# Mutating an antibody Fv against a DUF5666 domain-containing protein

The target is a DUF5666 domain-containing protein from Chloroflexota: MANSEGPVLLSGGKTVAVAGTAEAIVSASRRVKSVVIIAKSGNTNRVYVGGADVNSATNGGLSAGQSVTIESVEWLDLADIYLNVGFNGEGVDFYAVKA

The starting heavy chain (HC) and light chain (LC), each numbered sequentially, are: VH: QVQLVQSGAEVKKPGASVKVSCKASGYTFTDYHTSWVRQAPGQGLEWMGVITKDGGTRYAQKLQGRVTMTTDTSTSTAYMELRSLRSDDTAVYYCARLYDGRFDVWGQGTTVTVSS VL: DIQMTQSPSSLSASVGDRVTITCRASEDIGGELSWYQQKPGKAPKLLIYAADTLETGVPSRFSGSGSGTDFTLTISSLQPEDFATYYCQQGYLGFTFGQGTKLEIK

Modelled complex:
Amino acid sequence: MANSEGPVLLSGGKTVAVAGTAEAIVSASRRVKSVVIIAKSGNTNRVYVGGADVNSATNGGLSAGQSVTIESVEWLDLADIYLNVGFNGEGVDFYAVKA
Amino acid sequence: QVQLVQSGAEVKKPGASVKVSCKASGYTFTDYHTSWVRQAPGQGLEWMGVITKDGGTRYAQKLQGRVTMTTDTSTSTAYMELRSLRSDDTAVYYCARLYDGRFDVWGQGTTVTVSS
Amino acid sequence: DIQMTQSPSSLSASVGDRVTITCRASEDIGGELSWYQQKPGKAPKLLIYAADTLETGVPSRFSGSGSGTDFTLTISSLQPEDFATYYCQQGYLGFTFGQGTKLEIK
Repeated sequence: MANSEGPVLLSGGKTVAVAGTAEAIVSASRRVKSVVIIAKSGNTNRVYVGGADVNSATNGGLSAGQSVTIESVEWLDLADIYLNVGFNGEGVDFYAVKA
Repeated sequence: QVQLVQSGAEVKKPGASVKVSCKASGYTFTDYHTSWVRQAPGQGLEWMGVITKDGGTRYAQKLQGRVTMTTDTSTSTAYMELRSLRSDDTAVYYCARLYDGRFDVWGQGTTVTVSS
Repeated sequence: DIQMTQSPSSLSASVGDRVTITCRASEDIGGELSWYQQKPGKAPKLLIYAADTLETGVPSRFSGSGSGTDFTLTISSLQPEDFATYYCQQGYLGFTFGQGTKLEIK
């Protein structure tokens, strides 16, 4: 975790190791006000973004290059956001504003 | 006017390799993924793999290690090479444009016959 | 892998008949289901995607329905040019085709 003088804007990416399985977008808890999640341009199936139970039955997902913005009045934890993909190594990029 | 045009029929012996070309026209080749699907005589469609617009590849597990998919963006052409051919690789090989989970444009097919 | 099973494997019908073909996925695929038509010696042609959306230029007598594991292709009034083999395809986890349904003239 960056010190108190670290950047206000976080950037990262997540590639899912096991297709068909929900994986969190980050390994450690991180509080943010908002995050923009962008399906990678090389994805061949949709990526599904949601909670720990996310899959194709949960929502319509994101096709390559589509994005979703998730915001909270106070904060949300990036570690509560999960992905499900159609092939190992597919995923998202994201940009977030620290809480 | 959007089309995919494939190379001509091939006859090969077991153990050989085949490389099929697929030339795209009427659309921006680098905006789409290109996939390969084959069909054995009297059989259904079998997905083989995809080369992404960024040059990444995903292969059907059955073919992993025997197939290579490439592109030449300067000529808007995709290639599929299948090595160590067996008689059960005899099929019509199609290239297809992959868009948002579906194959919306198909080549005319290339017959590959593998016989001793 | 997700297996796609079509029913029936073949059927005979007359011009003007209403025809229904089904496709079952081995796991829930949401709405990630496409239908294709293939005539002998020709490449497949996309008819329907996202379970129920008609591809541009496809006649309105074709329709699709379903979600989850059970999907249906319907031809409301069969025409001479509709005699072909029909395939479903899932696009949720990799890509898998059904084994096909051959529609023949009675």

Every structure and binding outcome here is a computed prediction, not a measurement.

## HC R58K, LC G30Y and LC G94L

HC Arg58 salt-bridges target Glu90, rests on Phe87 and hydrogen-bonds to Gly42. The LC glycines bond through their backbones, Gly30 to target Ser56 and Gly94 to target Asn45 and Gly86. Would these mutations help or hurt the interaction?

They are predicted to hurt badly, and the starting design remains the template. No reliable complex emerges to show why.

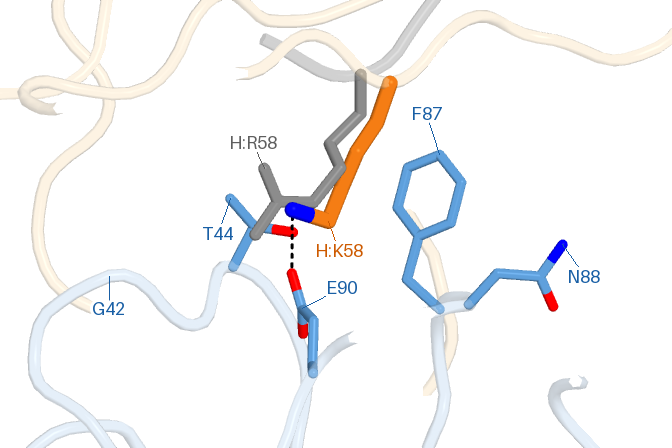
HC R58K near target Gly42, Phe87 and Glu90, with the old side chain gray, the new one orange and target residues blue. Here and below, any dashes link polar atoms that lie close in one sampled model; the text counts only contacts that most of the models share.

## HC R58L, HC G101E and LC G30E

HC Arg58 pairs with target Glu90, HC Gly101 grazes target Thr44, and LC Gly30 bonds to target Ser56. How does replacing them affect the favorability of binding?

The computed favorability drops steeply. The mutant's placement is uncertain, but leucine cannot form the salt bridge, which may contribute.

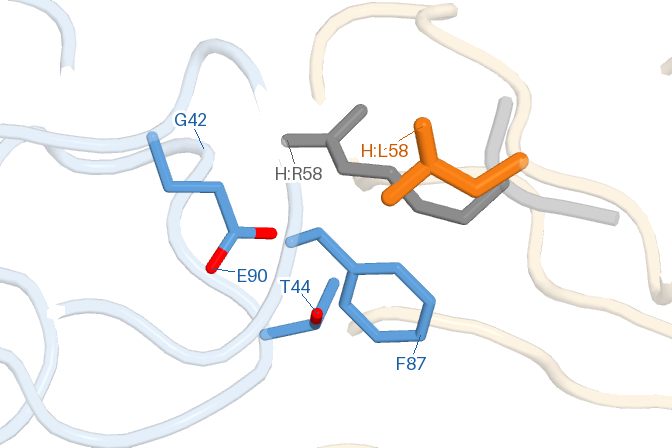
HC R58L, overlaid on the template's pose, near target Phe87 and Glu90.

## LC D28N and LC F95L

LC Asp28 brushes target Ser56 and Ala57, while LC Phe95 lies against target Thr44, Asn45 and Phe87. True or false: this pair of mutations would boost affinity.

True, predicted affinity rises, and this mutant becomes the template. LC Leu95 touches only target Phe87, but backbone hydrogen bonds now join LC Asn28 to target Ser56 and HC Gly101 to target Thr44. These may outweigh the lost packing.

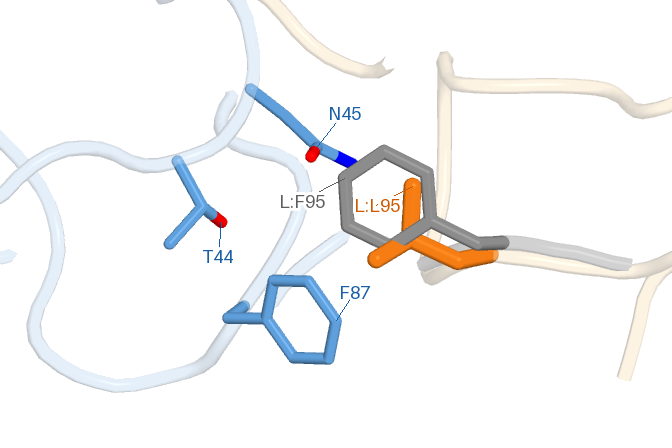
LC F95L beside target Thr44, Asn45 and Phe87.

## HC R58K, LC E32L and LC G94I

HC Arg58 holds target Gly42 and Glu90, LC Glu32 salt-bridges target Arg46, and LC Gly94 bonds to target Asn45 and Gly86. Might this mutant bind more poorly?

Yes, far poorer binding is expected. LC Ile94 keeps its backbone bonds, and HC Lys58 keeps its salt bridge but releases target Gly42. LC Leu32 touches target Arg46 without balancing its charge, a plausible cost.

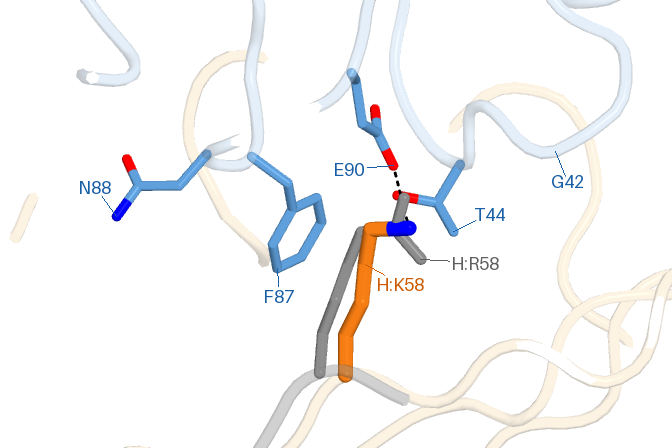
HC R58K beside target Gly42, Thr44, Phe87 and Glu90.

## LC G91D and LC L95I

The LC Gly91 backbone bonds to target Asn45, and LC Leu95 leans on target Phe87. Do these mutations improve binding, or are they a liability?

They are a predicted liability. Both contacts survive, but HC Asp100 stops packing against target Arg46 and HC Gly101 loses its bond to target Thr44, perhaps reflecting a disturbed neighboring loop.

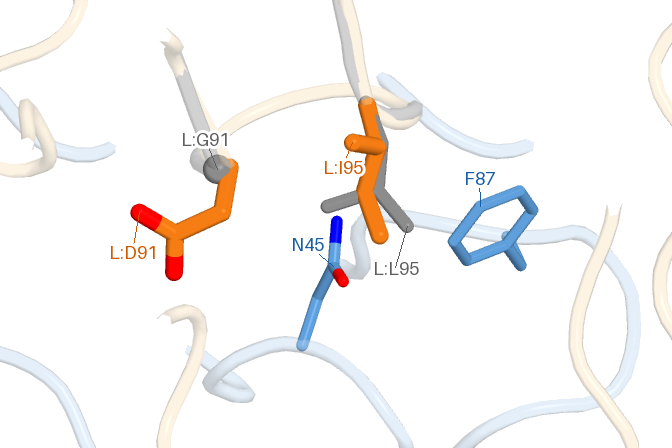
LC L95I and G91D with target Asn45 and Phe87.

## HC D54Y, LC I29P and LC E32R

HC Asp54 hydrogen-bonds to target Ser41, LC Ile29 skims target Ser56, and LC Glu32 pairs with target Arg46. Should I expect these mutations to boost binding?

No, expect a large decline. HC Tyr54 trades the hydrogen bond for packing. LC Arg32 bonds to target Asn45 but puts positive charge beside target Arg46, so repulsion probably contributes.

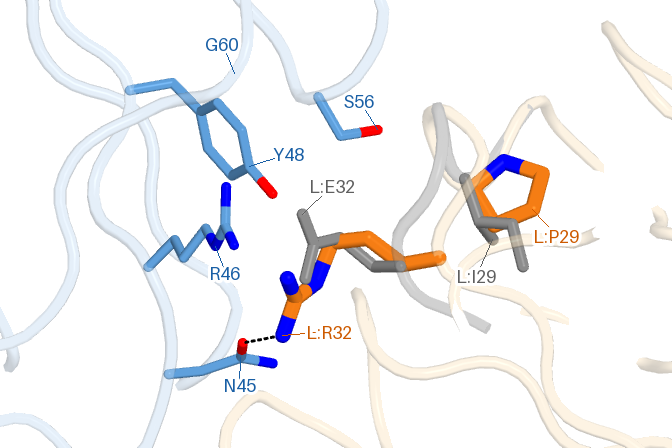
LC E32R and I29P near target Asn45, Arg46 and Ser56.

## HC D100N and LC G91T

HC Asp100 salt-bridges target Arg46 and touches Ser63, while LC Gly91 bonds to target Asn45. Would changing both help or hurt?

It hurts greatly in the prediction. LC Thr91 keeps the backbone bond, and HC Asn100 hydrogen-bonds to target Ser63. That neutral amide probably cannot make up for the lost salt bridge, though the threonine may share the blame.

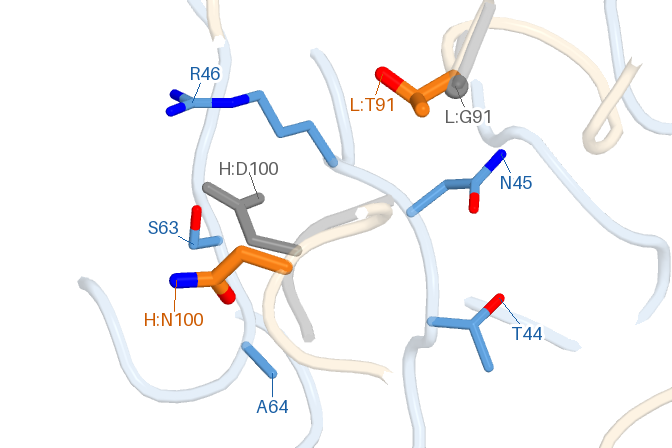
HC D100N and LC G91T near target Asn45, Arg46 and Ser63.

## HC K53G and LC L93F

HC Lys53 rests on target Ser41, and LC Leu93 on target Ala19, Gly20 and Gly86. What happens to the favorability of binding?

It is computed to fall sharply. HC Gly53 makes no lasting contact, while LC Phe93 keeps leucine's partners. Lost packing, a looser loop or the ring's bulk could be responsible.

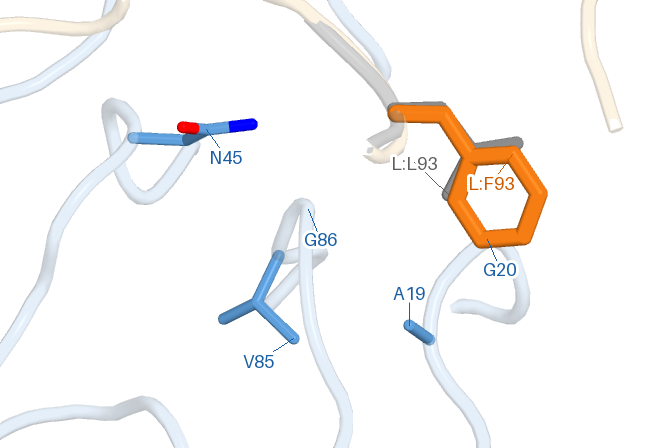
LC L93F beside target Ala19, Gly20 and Gly86.

## HC V50A, HC D100E and LC L93E

HC Val50 touches target Thr44, HC Asp100 pairs with target Arg46, and LC Leu93 covers target Ala19, Gly20 and Gly86. True or false: these mutations would raise affinity.

False; predicted affinity plunges. There is no dependable structure, but a carboxylate at LC 93 may suit its small, uncharged neighbors poorly.

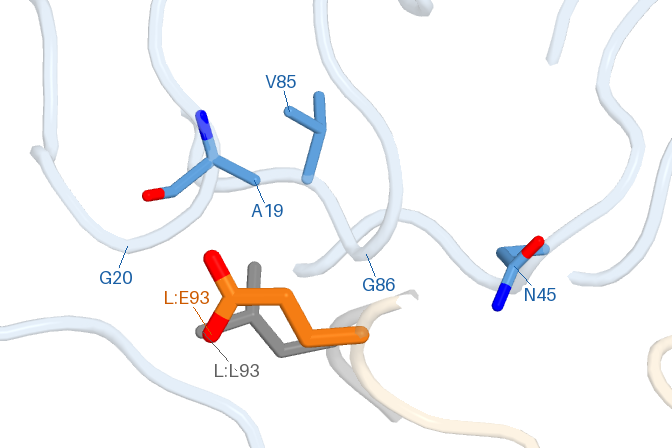
LC L93E near target Ala19, Gly20 and Gly86.

## HC D54E, LC N28G and LC Y92W

HC Asp54 bonds to target Ser41 and LC Asn28 to target Ser56, while LC Tyr92 lies on target Tyr48 and Ser56. Might this mutant be expected to bind more poorly?

No; predicted binding is similar, and the template stays. HC Glu54 keeps its bond, LC Gly28 loses its own, and LC Trp92 spreads onto target Asn55 and Asn84. Gains and losses may cancel.

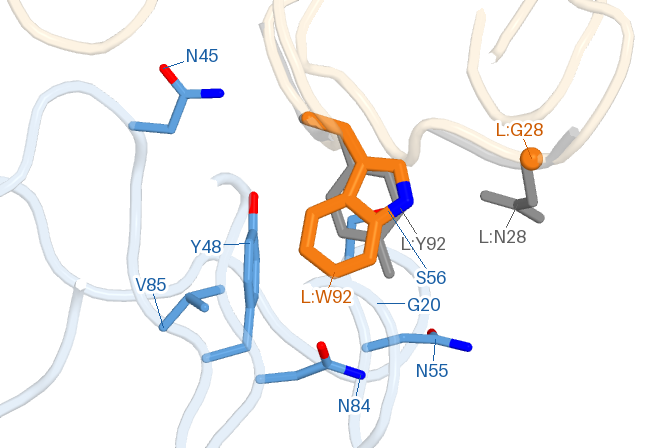
LC Y92W and N28G near target Tyr48, Asn55, Ser56 and Asn84.

## LC I29V, LC G91S and LC L93I

LC Ile29 grazes target Ser56, LC Gly91 bonds to target Asn45, and LC Leu93 contacts target Ala19, Gly20 and Gly86. Is this set an improvement or a liability?

It improves predicted binding and joins the template. LC Ser91 keeps the backbone bond, and LC Ile93 touches only target Gly20. Between them, LC Tyr92 gains packing on target Asn55 and a hydrogen bond to Asn84, suggesting a better-seated loop.

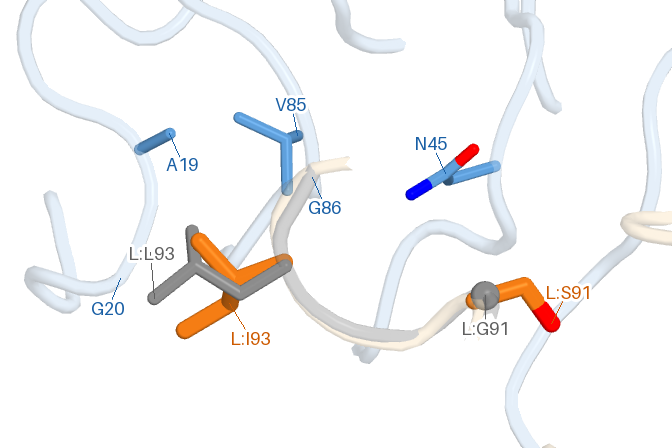
LC L93I and G91S near target Gly20, Asn45 and Gly86.

## HC T52S and HC D100Y

HC Thr52 scarcely reaches target Gly42 and Thr44, whereas HC Asp100 salt-bridges target Arg46. Should I expect a boost from these mutations?

No, expect a severe decline. The mutant cannot be placed with confidence, but removing the acid facing target Arg46 is a likely cause.

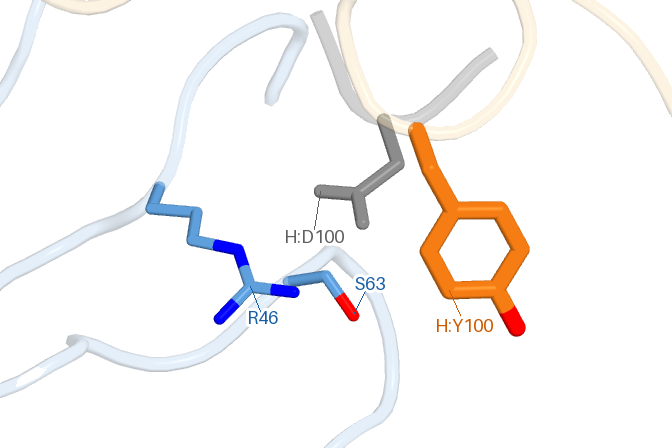
HC D100Y, overlaid on the template's pose, near target Arg46 and Ser63.

## HC D100S, HC G101A and LC E32D

HC Asp100 and LC Glu32 both salt-bridge target Arg46, and HC Gly101 brushes target Thr44. Would these mutations help or hurt?

They hurt the modelled interaction. LC Asp32 retains its bridge and bonds to target Tyr48, but HC Ser100 and Ala101 make only glancing contacts. Target Arg46 loses one acidic partner, which probably matters.

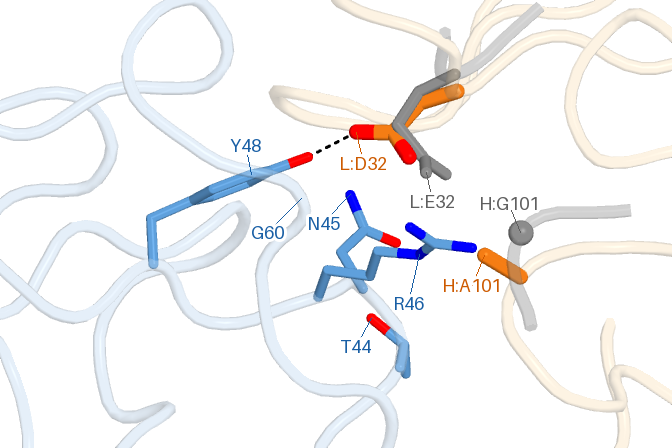
LC E32D and HC G101A near target Thr44, Arg46 and Tyr48.

## HC V50I, HC D54S and LC Y92E

HC Val50 touches target Thr44, and HC Asp54 now only skims target Ser41 and Gly42. LC Tyr92 covers target Tyr48, Asn55 and Ser56 and bonds to Asn45 and Asn84. How is the favorability of binding affected?

Its predicted value goes far down. With no trustworthy complex, lost ring packing at LC 92 is only a possible explanation.

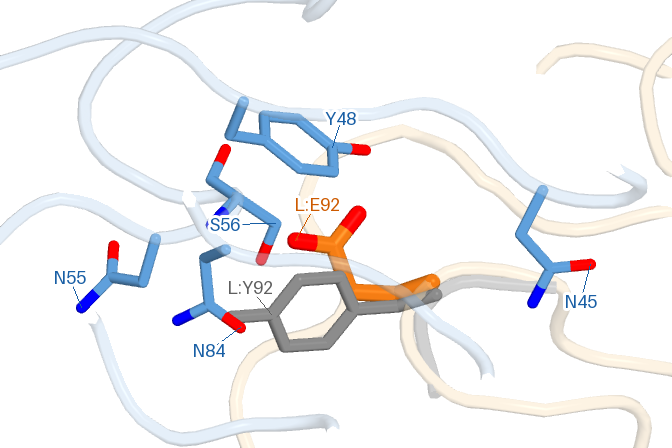
LC Y92E, overlaid on the template's pose, near target Tyr48, Ser56 and Asn84.

## HC V50T, LC Y92R and LC L95F

HC Val50 meets target Thr44, LC Tyr92 spans the patch around target Tyr48, and LC Leu95 touches target Phe87. True or false: these mutations would boost affinity.

True, computed affinity goes up, and all three carry forward. LC Arg92 still lies on target Tyr48 while hydrogen-bonding to Ser56, Asn84 and the Val85 backbone. HC Thr50 keeps its contact, and the restored LC Phe95 covers target Thr44 and Asn45. These contacts may compensate for LC Glu32 exchanging its salt bridge for a hydrogen bond to target Tyr48.

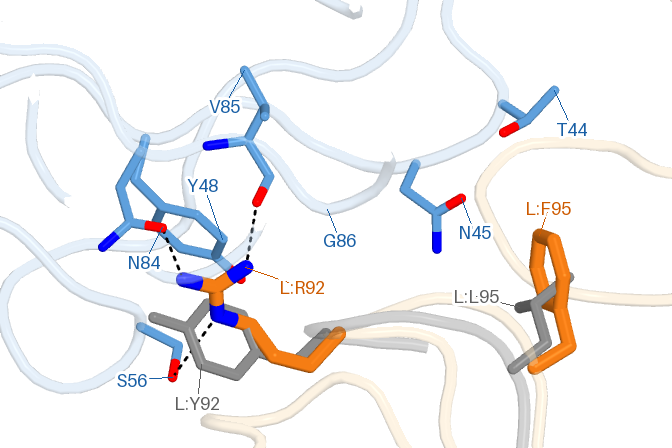
LC Y92R and L95F near target Thr44, Tyr48, Ser56, Asn84 and Val85.

## LC N28H, LC V29S and LC S91T

LC Asn28 bonds to target Ser56, which LC Val29 grazes, and LC Ser91 bonds to target Asn45. Might this mutant bind more poorly?

Yes, poorer binding is expected, so the template stays. The hydrogen bonds persist, and LC His28 adds packing on target Ser56 and Ala57. The contacts do not explain the decline.

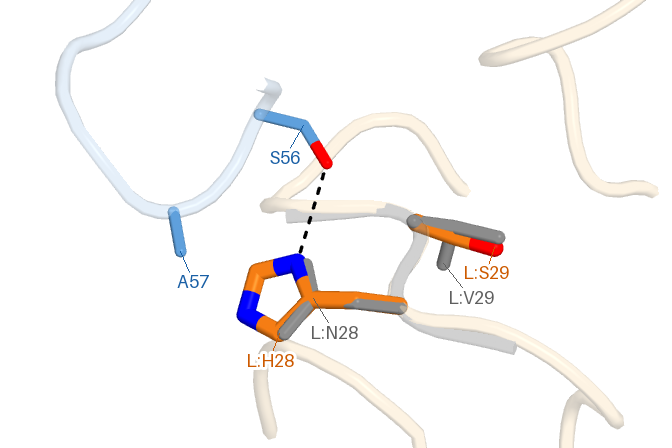
LC N28H and V29S beside target Ser56 and Ala57.

## The design with HC V50T and LC D28N, I29V, G91S, Y92R and L93I

The best design overall, predicted to bind far better than the start, is: VH: QVQLVQSGAEVKKPGASVKVSCKASGYTFTDYHTSWVRQAPGQGLEWMGTITKDGGTRYAQKLQGRVTMTTDTSTSTAYMELRSLRSDDTAVYYCARLYDGRFDVWGQGTTVTVSS VL: DIQMTQSPSSLSASVGDRVTITCRASENVGGELSWYQQKPGKAPKLLIYAADTLETGVPSRFSGSGSGTDFTLTISSLQPEDFATYYCQQSRIGFTFGQGTKLEIK

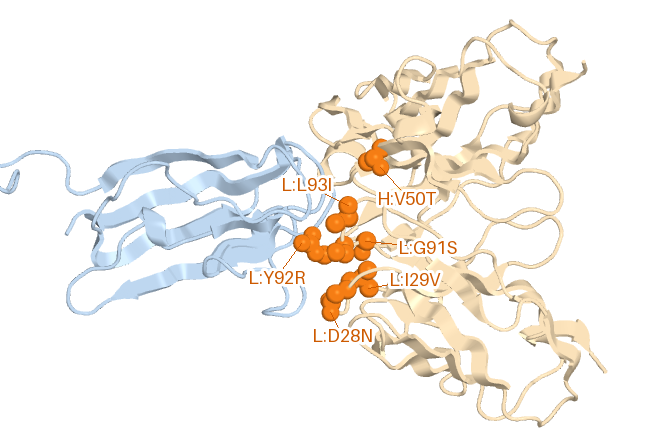
The final complex, with the target pale blue, the binder pale orange and side chains that differ from the start as orange spheres.

What does this target want from a binder?

The predictions favor a hold on the target loop from Ser41 to Arg46. HC His33, Thr50, Lys53 and Asp54 line it, along with LC Phe95 and the backbones of LC Ser91 and Gly94. They also favor complementary charges: HC Asp100 and an acid at LC 32 near target Arg46, and HC Arg58 against target Glu90.

Around target Tyr48 and Ser56, the favored designs have asparagine at LC 28 and a long side chain at LC 92 that can both pack and donate hydrogen bonds. Beside it, LC 91 stays small and LC 93 aliphatic.

The predictions disfavor mutants that replace HC Asp100, HC Arg58 or LC Gly30, enlarge LC Gly94, put positive charge at LC 32, or place acids at LC 91 to 93. Because every mutation comes with others, these preferences for single positions remain inferences.